Sequence changes in a minibinder against a YlxR domain-containing protein

The target is a YlxR domain-containing protein from Actinomycetes.

Target sequence: MSGRTRVRACPQRTCVGCRKRSDKPDLLRVVQSGGHCVPDLRGTLPGRGAYVHPTSFCLDQAVRRRAFNRAFRGPGPFDVTEVRRQLEQIDHAEP

Starting binder sequence: PIDYDEIDRFFYERVKENPDVDDDDDINAIVVFFSEEVPRDSIAELDIYFKRIKKLFIEWKAQQ

The two are predicted to dock like this:
């Protein structure tokens, strides 16, 4: 198989919690559905998204700053229960 | 009234740091941050900011 052109630098996105940029795969995309924040693990769900580092600190910062309200164009509150459970699963995977 | 000069200054400051913006979600993050620097809490104005910033990115990329 012939070689491909060189891979470009990974696309970056900005965490709406801490405002720092990271490679897209290192961030969790969050979308809104019916007043709930839904984790988008593959980054393919339709609608407006917001990226956040998959840590409780960055999630809490995003909630505190009302970043999801602005990102999703709604007064909220947007329920983050599912996103928080996703983060806890990552943390609890450690043996 | 909307202060387009403030939006444009915010855009040009950020485009130098983020020249690889190519997605509506990333433009939307810029709008989120801009709205934190403007002392207004109007969600209706965010779509105006989004449209302005997206237009500026399209124009900027066309010049590259």
């Amino acid at each position: 198989m012939s070689g491909r052109t060189r891979v470009r630098a990974c696309p970056q996105r900005t965490c709406v919690g801490c405002r720092k940029r990271s490679d897209k795969p290192d961030l969790l995309r969050v979308v809104q559905s019916g007043g709930h924040c839904v984790p988008d693990l593959r980054g393919t769900l339709p609608g407006r998204g917001a990226y956040v580092h998959p840590t409780s600190f960055c999630l809490d910062q995003a909630v505190r700053r009302r970043a999801f309200n602005r990102a999703f164009r709604g007064p909220g509150p947007f329920d983050v229960t599912e996103v928080r459970r996703q983060l806890e699963q990552i943390d609890h995977a450690e043996p | 009234p909307i202060d387009y000069d403030e939006i444009d200054r915010f855009f040009y400051e950020r485009v130098k740091e983020n020249p690889d913006v190519d997605d509506d979600d990333d433009i939307n993050a810029i709008v989120v941050f801009f709205s934190e620097e403007v002392p207004r809490d109007s969600i209706a104005e965010l779509d105006i900011y989004f449209k302005r910033i997206k237009k500026l990115f399209i124009e900027w990329k066309a010049q590259q």

None of these binders has been made or assayed, and all structures and binding effects are predictions.

(1) Q63A shortens Gln63, in the binder's third helix, which has no stable contact with the target. In silico, the variant's affinity is on par with that of the starting design, which remains the current lead. Ala63 is equally uninvolved, which probably explains the tolerance, although binder Asn28 gains packing against target Ala71.

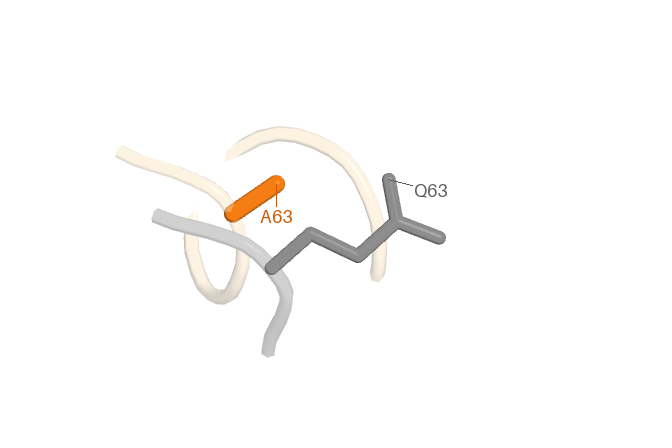
Q63A, with the old side chain gray and the new one orange; target residues, blue in the close-ups, are too distant to appear here. Only one of the repeated predictions is pictured each time, with dashes for its possible hydrogen bonds; the discussion ignores those that don't recur across predictions.

(2) D25N and D47Y replace two binder aspartates. Asp25, in helix 2, forms a salt bridge with target Arg29 and a hydrogen bond to the Gly49 backbone; Asp47, in helix 3, pairs with target Arg48 and Arg73. Together they are a large setback for predicted binding. No reliable pose emerges. Removing two negative charges that face arginines is a plausible cause, but their effects cannot be separated.

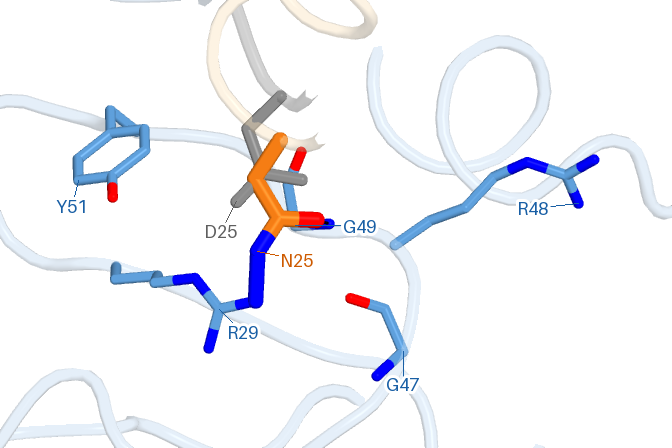
D25N, with target Arg29, Arg48, Gly49 and Tyr51.

(3) D25Q puts a longer, neutral amide in place of binder Asp25, the partner of target Arg29 and Gly49. Under this change, modelled affinity goes down. Gln25 keeps the hydrogen bond to Gly49 and rests against target Tyr51, but the salt bridge disappears. This suggests that hydrogen bonding and packing cannot stand in for the charge.

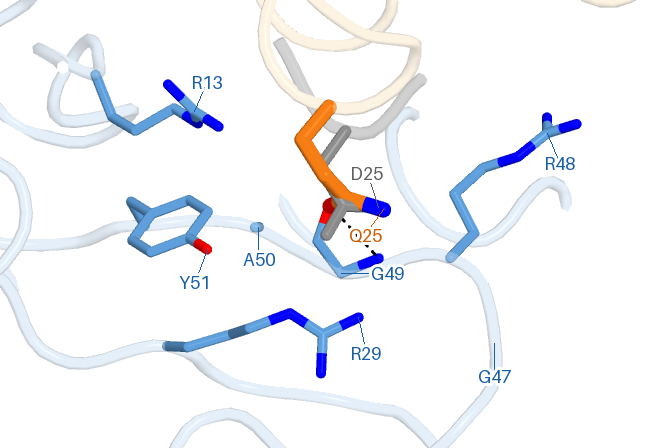
D25Q, with nearby target residues including Arg29, Gly49 and Tyr51.

(4) V32D places a carboxylate in helix 2, where binder Val32 nestles against target Ala67, Arg70 and Ala71. The change impairs predicted binding. Asp32 only grazes the target, and neighboring binder residues Asn28, Phe33 and Ser35 lose contacts. Despite the nearby arginine, this patch appears to prefer a nonpolar group, which is cheaper to strip of water.

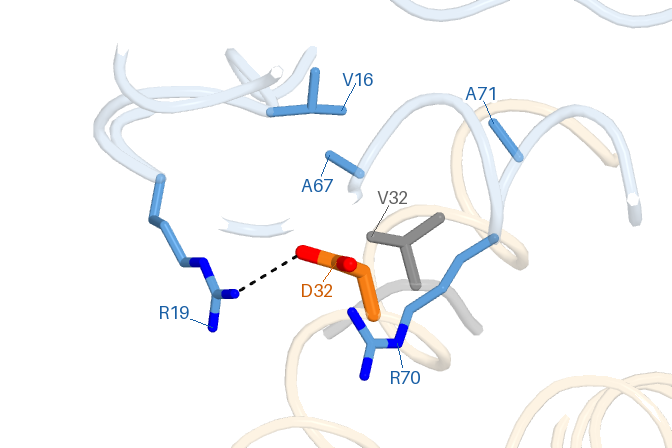
V32D, with target Val16, Ala67, Arg70 and Ala71.

(5) N18Q lengthens binder loop residue Asn18, which hydrogen-bonds to target Arg21, while V31D adds a charge where helix 2 brushes target Arg73. Computed affinity declines sharply relative to the current lead. The binder cannot be placed with confidence, so there are no dependable contacts to show which change is responsible.

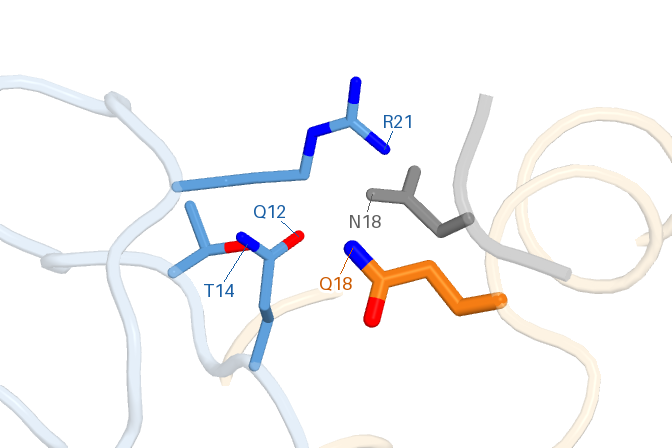
N18Q, with target Gln12, Thr14 and Arg21.

(6) I43T makes a helix 3 position smaller and more polar, where binder Ile43 lies against target Arg73 and Gly74. It is a neutral change for predicted binding and is not kept. Thr43 retains only the Arg73 contact, while binder Arg14 gains a hydrogen bond to target Thr14. A smaller branched side chain seems sufficient here.

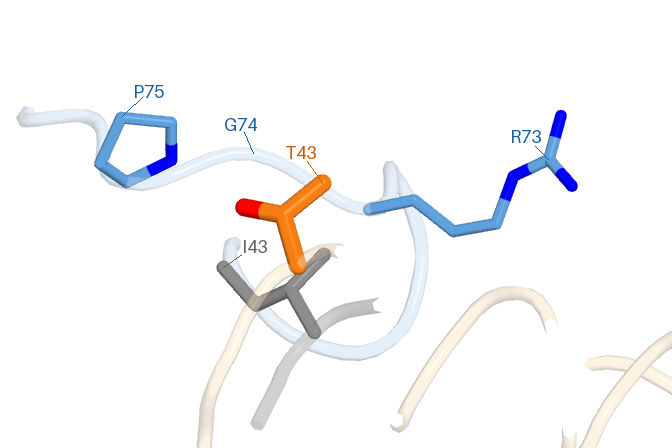
I43T, with target Arg73, Gly74 and Pro75.

(7) I30M replaces binder Ile30, a helix 2 residue without a persistent target contact. Expected affinity goes up, and this candidate becomes the current lead. Met30 does not engage the target either, but binder Asp26 gains a salt bridge to target Arg13, and binder Arg14 bonds to target Thr14. The latter bond also appears in candidate 6 without a net gain. Flexible methionine may act indirectly, by adjusting how the helix sits.

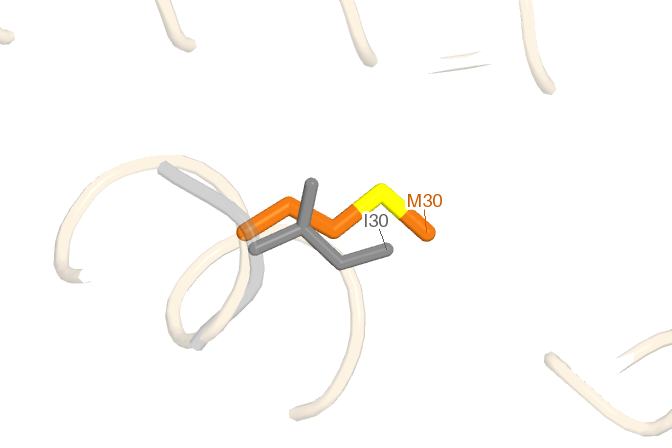
I30M, with no target residue near enough to be drawn.

(8) D25W brings a bulky indole to the site where binder Asp25 pairs with target Arg29 and touches Gly49 and Tyr51. In the model, it severely impairs binding. Trp25 lies against these residues and target Arg48, but makes neither the salt bridge nor the backbone hydrogen bond. As with glutamine, packing apparently fails to replace the carboxylate.

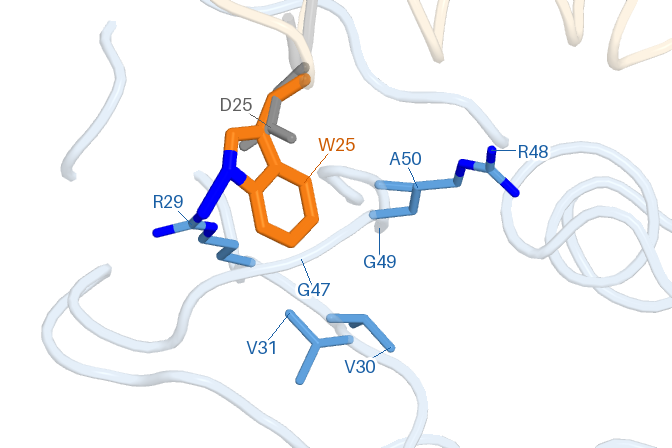
D25W, with nearby target residues including Arg29, Arg48 and Gly49.

(9) I53F enlarges binder Ile53, which lies in helix 3 and has no regular target partner. In silico, affinity matches that of the current lead, which is retained. Phe53 also stays out of the interface, so the position seems to accept either hydrophobic residue.

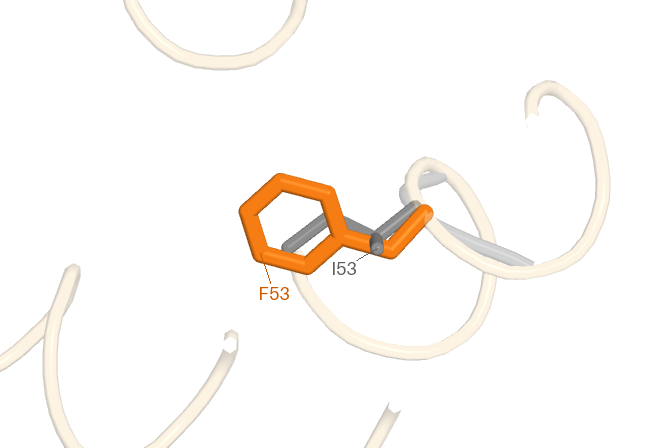
I53F, with no target residue within drawing distance.

(10) D22E and R40T alter two binder loops. Asp22 forms a salt bridge with target Arg13, whereas Arg40 has no stable contact. The pair is an improvement for predicted binding, and both are carried forward. Glu22 keeps the bridge, and Thr40 lightly touches target Arg70. Binder Ile43 and Phe50 gain packing against target Pro75 and Arg73, respectively, and binder Asn28 shifts a hydrogen bond from target Ala71 to Gly49, although helix 2 loses some contacts with Arg70. Removing a positive charge near an arginine-rich surface may help, as may glutamate's reach, but neither change is tested alone.

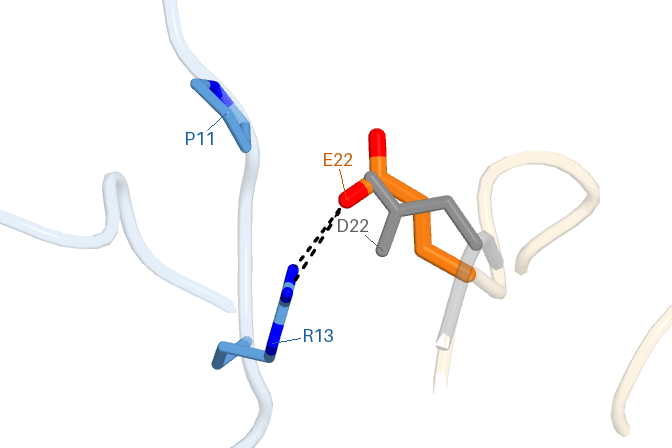
D22E, with target Pro11 and Arg13.

(11) N28F and E36D both fall in helix 2. Binder Asn28 hydrogen-bonds to target Arg73 and the Gly49 backbone, and binder Glu36 pairs with target Arg19 and Arg65. Under these changes, computed affinity drops steeply. Phe28 packs against the target but loses the hydrogen bonds, while Asp36 keeps its bridges and adds target Arg70. Position 28 is therefore the likelier cause, though this is not isolated.

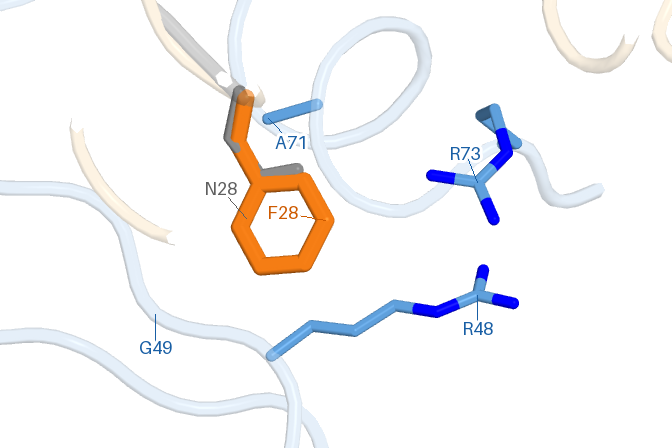
N28F, with target Arg48, Gly49, Ala71 and Arg73.

(12) R14M and K55A remove two positive charges from the binder. Arg14, in helix 1, sits near target Arg19, and Lys55, in helix 3, has no lasting contact. Together they improve modelled binding, and both enter the current lead. Met14 just skims Arg19, Ala55 stays clear of the target, and binder Glu36 loses its bridge to Arg19. Relief of repulsion between like charges is a likely explanation, to which either change could contribute.

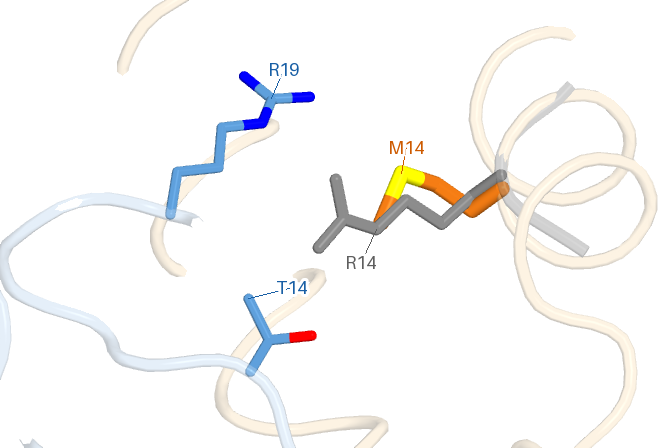
R14M, with target Thr14 and Arg19.

(13) E37D shortens binder Glu37, in helix 2, which has a glancing contact with target Arg19; K61R replaces Lys61, in helix 3, outside the interface. In silico, affinity falls far below that of the current lead. Neither new residue engages the target, but binder Thr40 and Leu46 lose contacts with target Arg70, and binder Asp41 loses packing against target Arg66. Why such conservative changes disturb these contacts is unclear.

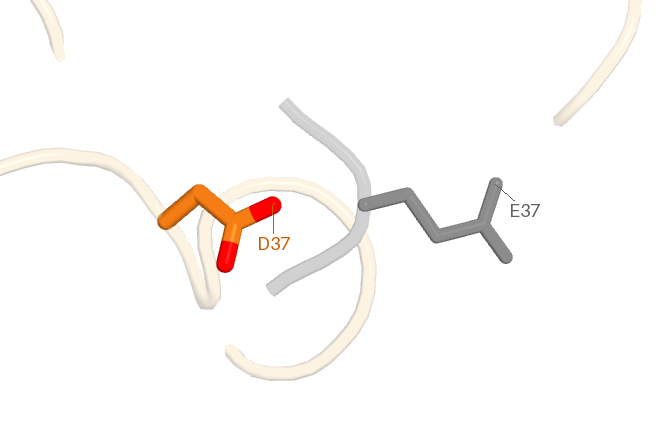
E37D, with the old binder superposed on the new pose and no target residue close enough to draw.

(14) Y49F and K51A trim binder Tyr49 and Lys51, two helix 3 residues with no consistent target contact. The combination is a setback for predicted binding. Both positions remain outside the interface, and binder Glu37 gains a salt bridge to target Arg19. The contacts do not explain the decline.

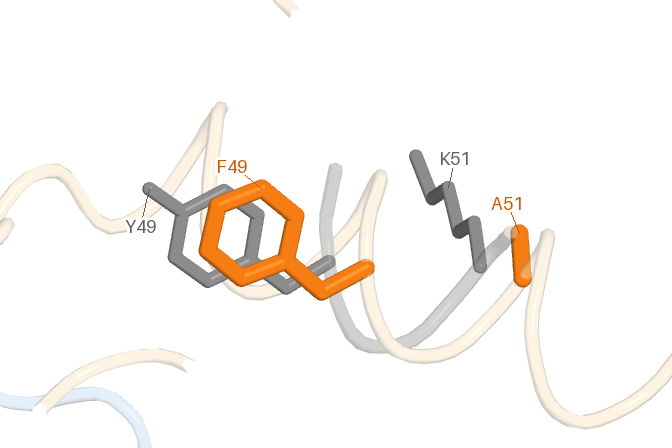
Y49F and K51A, with no target residue near enough to appear.

(15) N28Q lengthens binder Asn28, the hydrogen-bond partner of target Gly49 and Arg73. F33I, also in helix 2, removes a ring that covers target Thr14, Val16, Arg19 and Arg65. Expected affinity goes down sharply. Gln28 still bonds to Arg73 but trades the Gly49 backbone for that of target Ala71, and Ile33 reaches only Arg19. Lost aromatic coverage and a poorer fit at position 28 are both plausible causes, which new salt bridges to Arg19 do not offset.

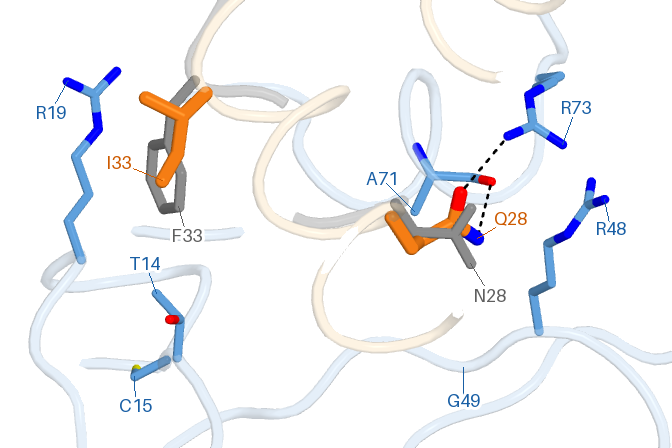
N28Q and F33I, with target residues including Thr14, Arg19, Gly49, Ala71 and Arg73.

(16) S35G removes the side chain of binder Ser35, in helix 2, which hydrogen-bonds to target Arg70. The change weakens computed binding. Gly35 still bonds to Arg70, through its backbone. That bond may be a poorer substitute, or glycine's flexibility may destabilize the helix.

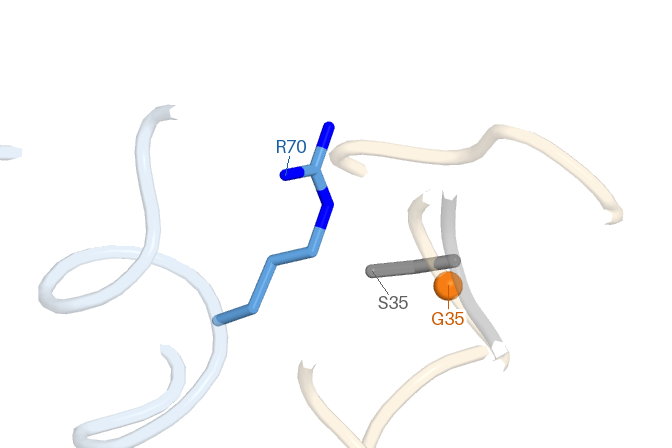
S35G, with target Arg70.

(17) F34Y adds a hydroxyl to binder Phe34, a helix 2 residue with no sustained target contact. Predicted affinity declines relative to the current lead. Tyr34 also lacks a partner, yet binder Thr40 loses its bond to target Arg70, and binder Asp41 its packing against target Arg66. The hydroxyl may disturb the binder's internal packing and shift that loop.

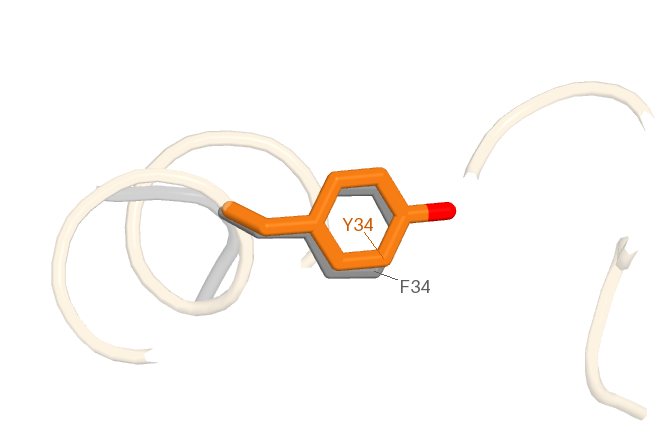
F34Y, with no target residue in drawing range.

(18) N18E adds a charge at binder loop residue Asn18, which leans on target Arg21, and D47W replaces binder Asp47, the helix 3 partner of target Arg73. The pair is a major setback for modelled binding. No trustworthy pose is obtained. Candidate 2 also removes Asp47 and fares similarly, hinting that its salt bridge matters, but both candidates carry a second change.

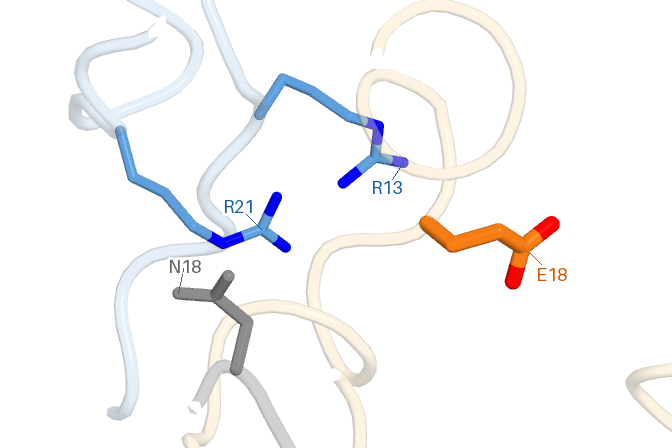
N18E, with the variant superposed on the earlier design's pose beside target Arg13 and Arg21.

The best design overall is candidate 12, which carries R14M, D22E, I30M, R40T and K55A. It is predicted to bind far better than the starting design, and its interface is modelled with confidence.

Final binder sequence: PIDYDEIDRFFYEMVKENPDVEDDDDINAMVVFFSEEVPTDSIAELDIYFKRIKALFIEWKAQQ

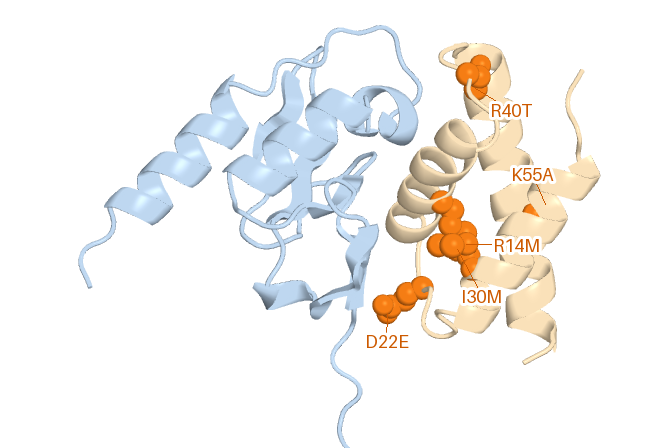
The final complex, with the target pale blue, the binder pale orange and side chains that differ from the start as orange spheres.

The predictions favor an acidic binder that complements the target's arginines. Binder Asp20 and Asp26 pair with target Arg21, Glu22 and Asp23 with Arg13, Glu36 with Arg65, Asp41 with Arg66 and Arg70, and Asp47 with Arg73. The strongest evidence is for binder Asp25, which combines a salt bridge to target Arg29 with a hydrogen bond to the Gly49 backbone.

In the binder's second helix, the models also favor nonpolar Val32 against target Ala67 and Ala71, and Ser35 beside target Arg70. Paired changes suggest keeping a short amide at binder position 28 and an aromatic ring at 33. In helix 3, binder Ile43, Leu46 and Phe50 pack around target Arg73, with threonine tolerated at 43.

The predictions disfavor neutral or bulky replacements for binder Asp25, a carboxylate at 32, tyrosine at 34 and glycine at 35. Removing positive charges near the target's arginines, as at binder positions 14 and 40, accompanies predicted gains, although only in paired changes. Positions outside the interface also need care, since even conservative changes there can move computed affinity in either direction.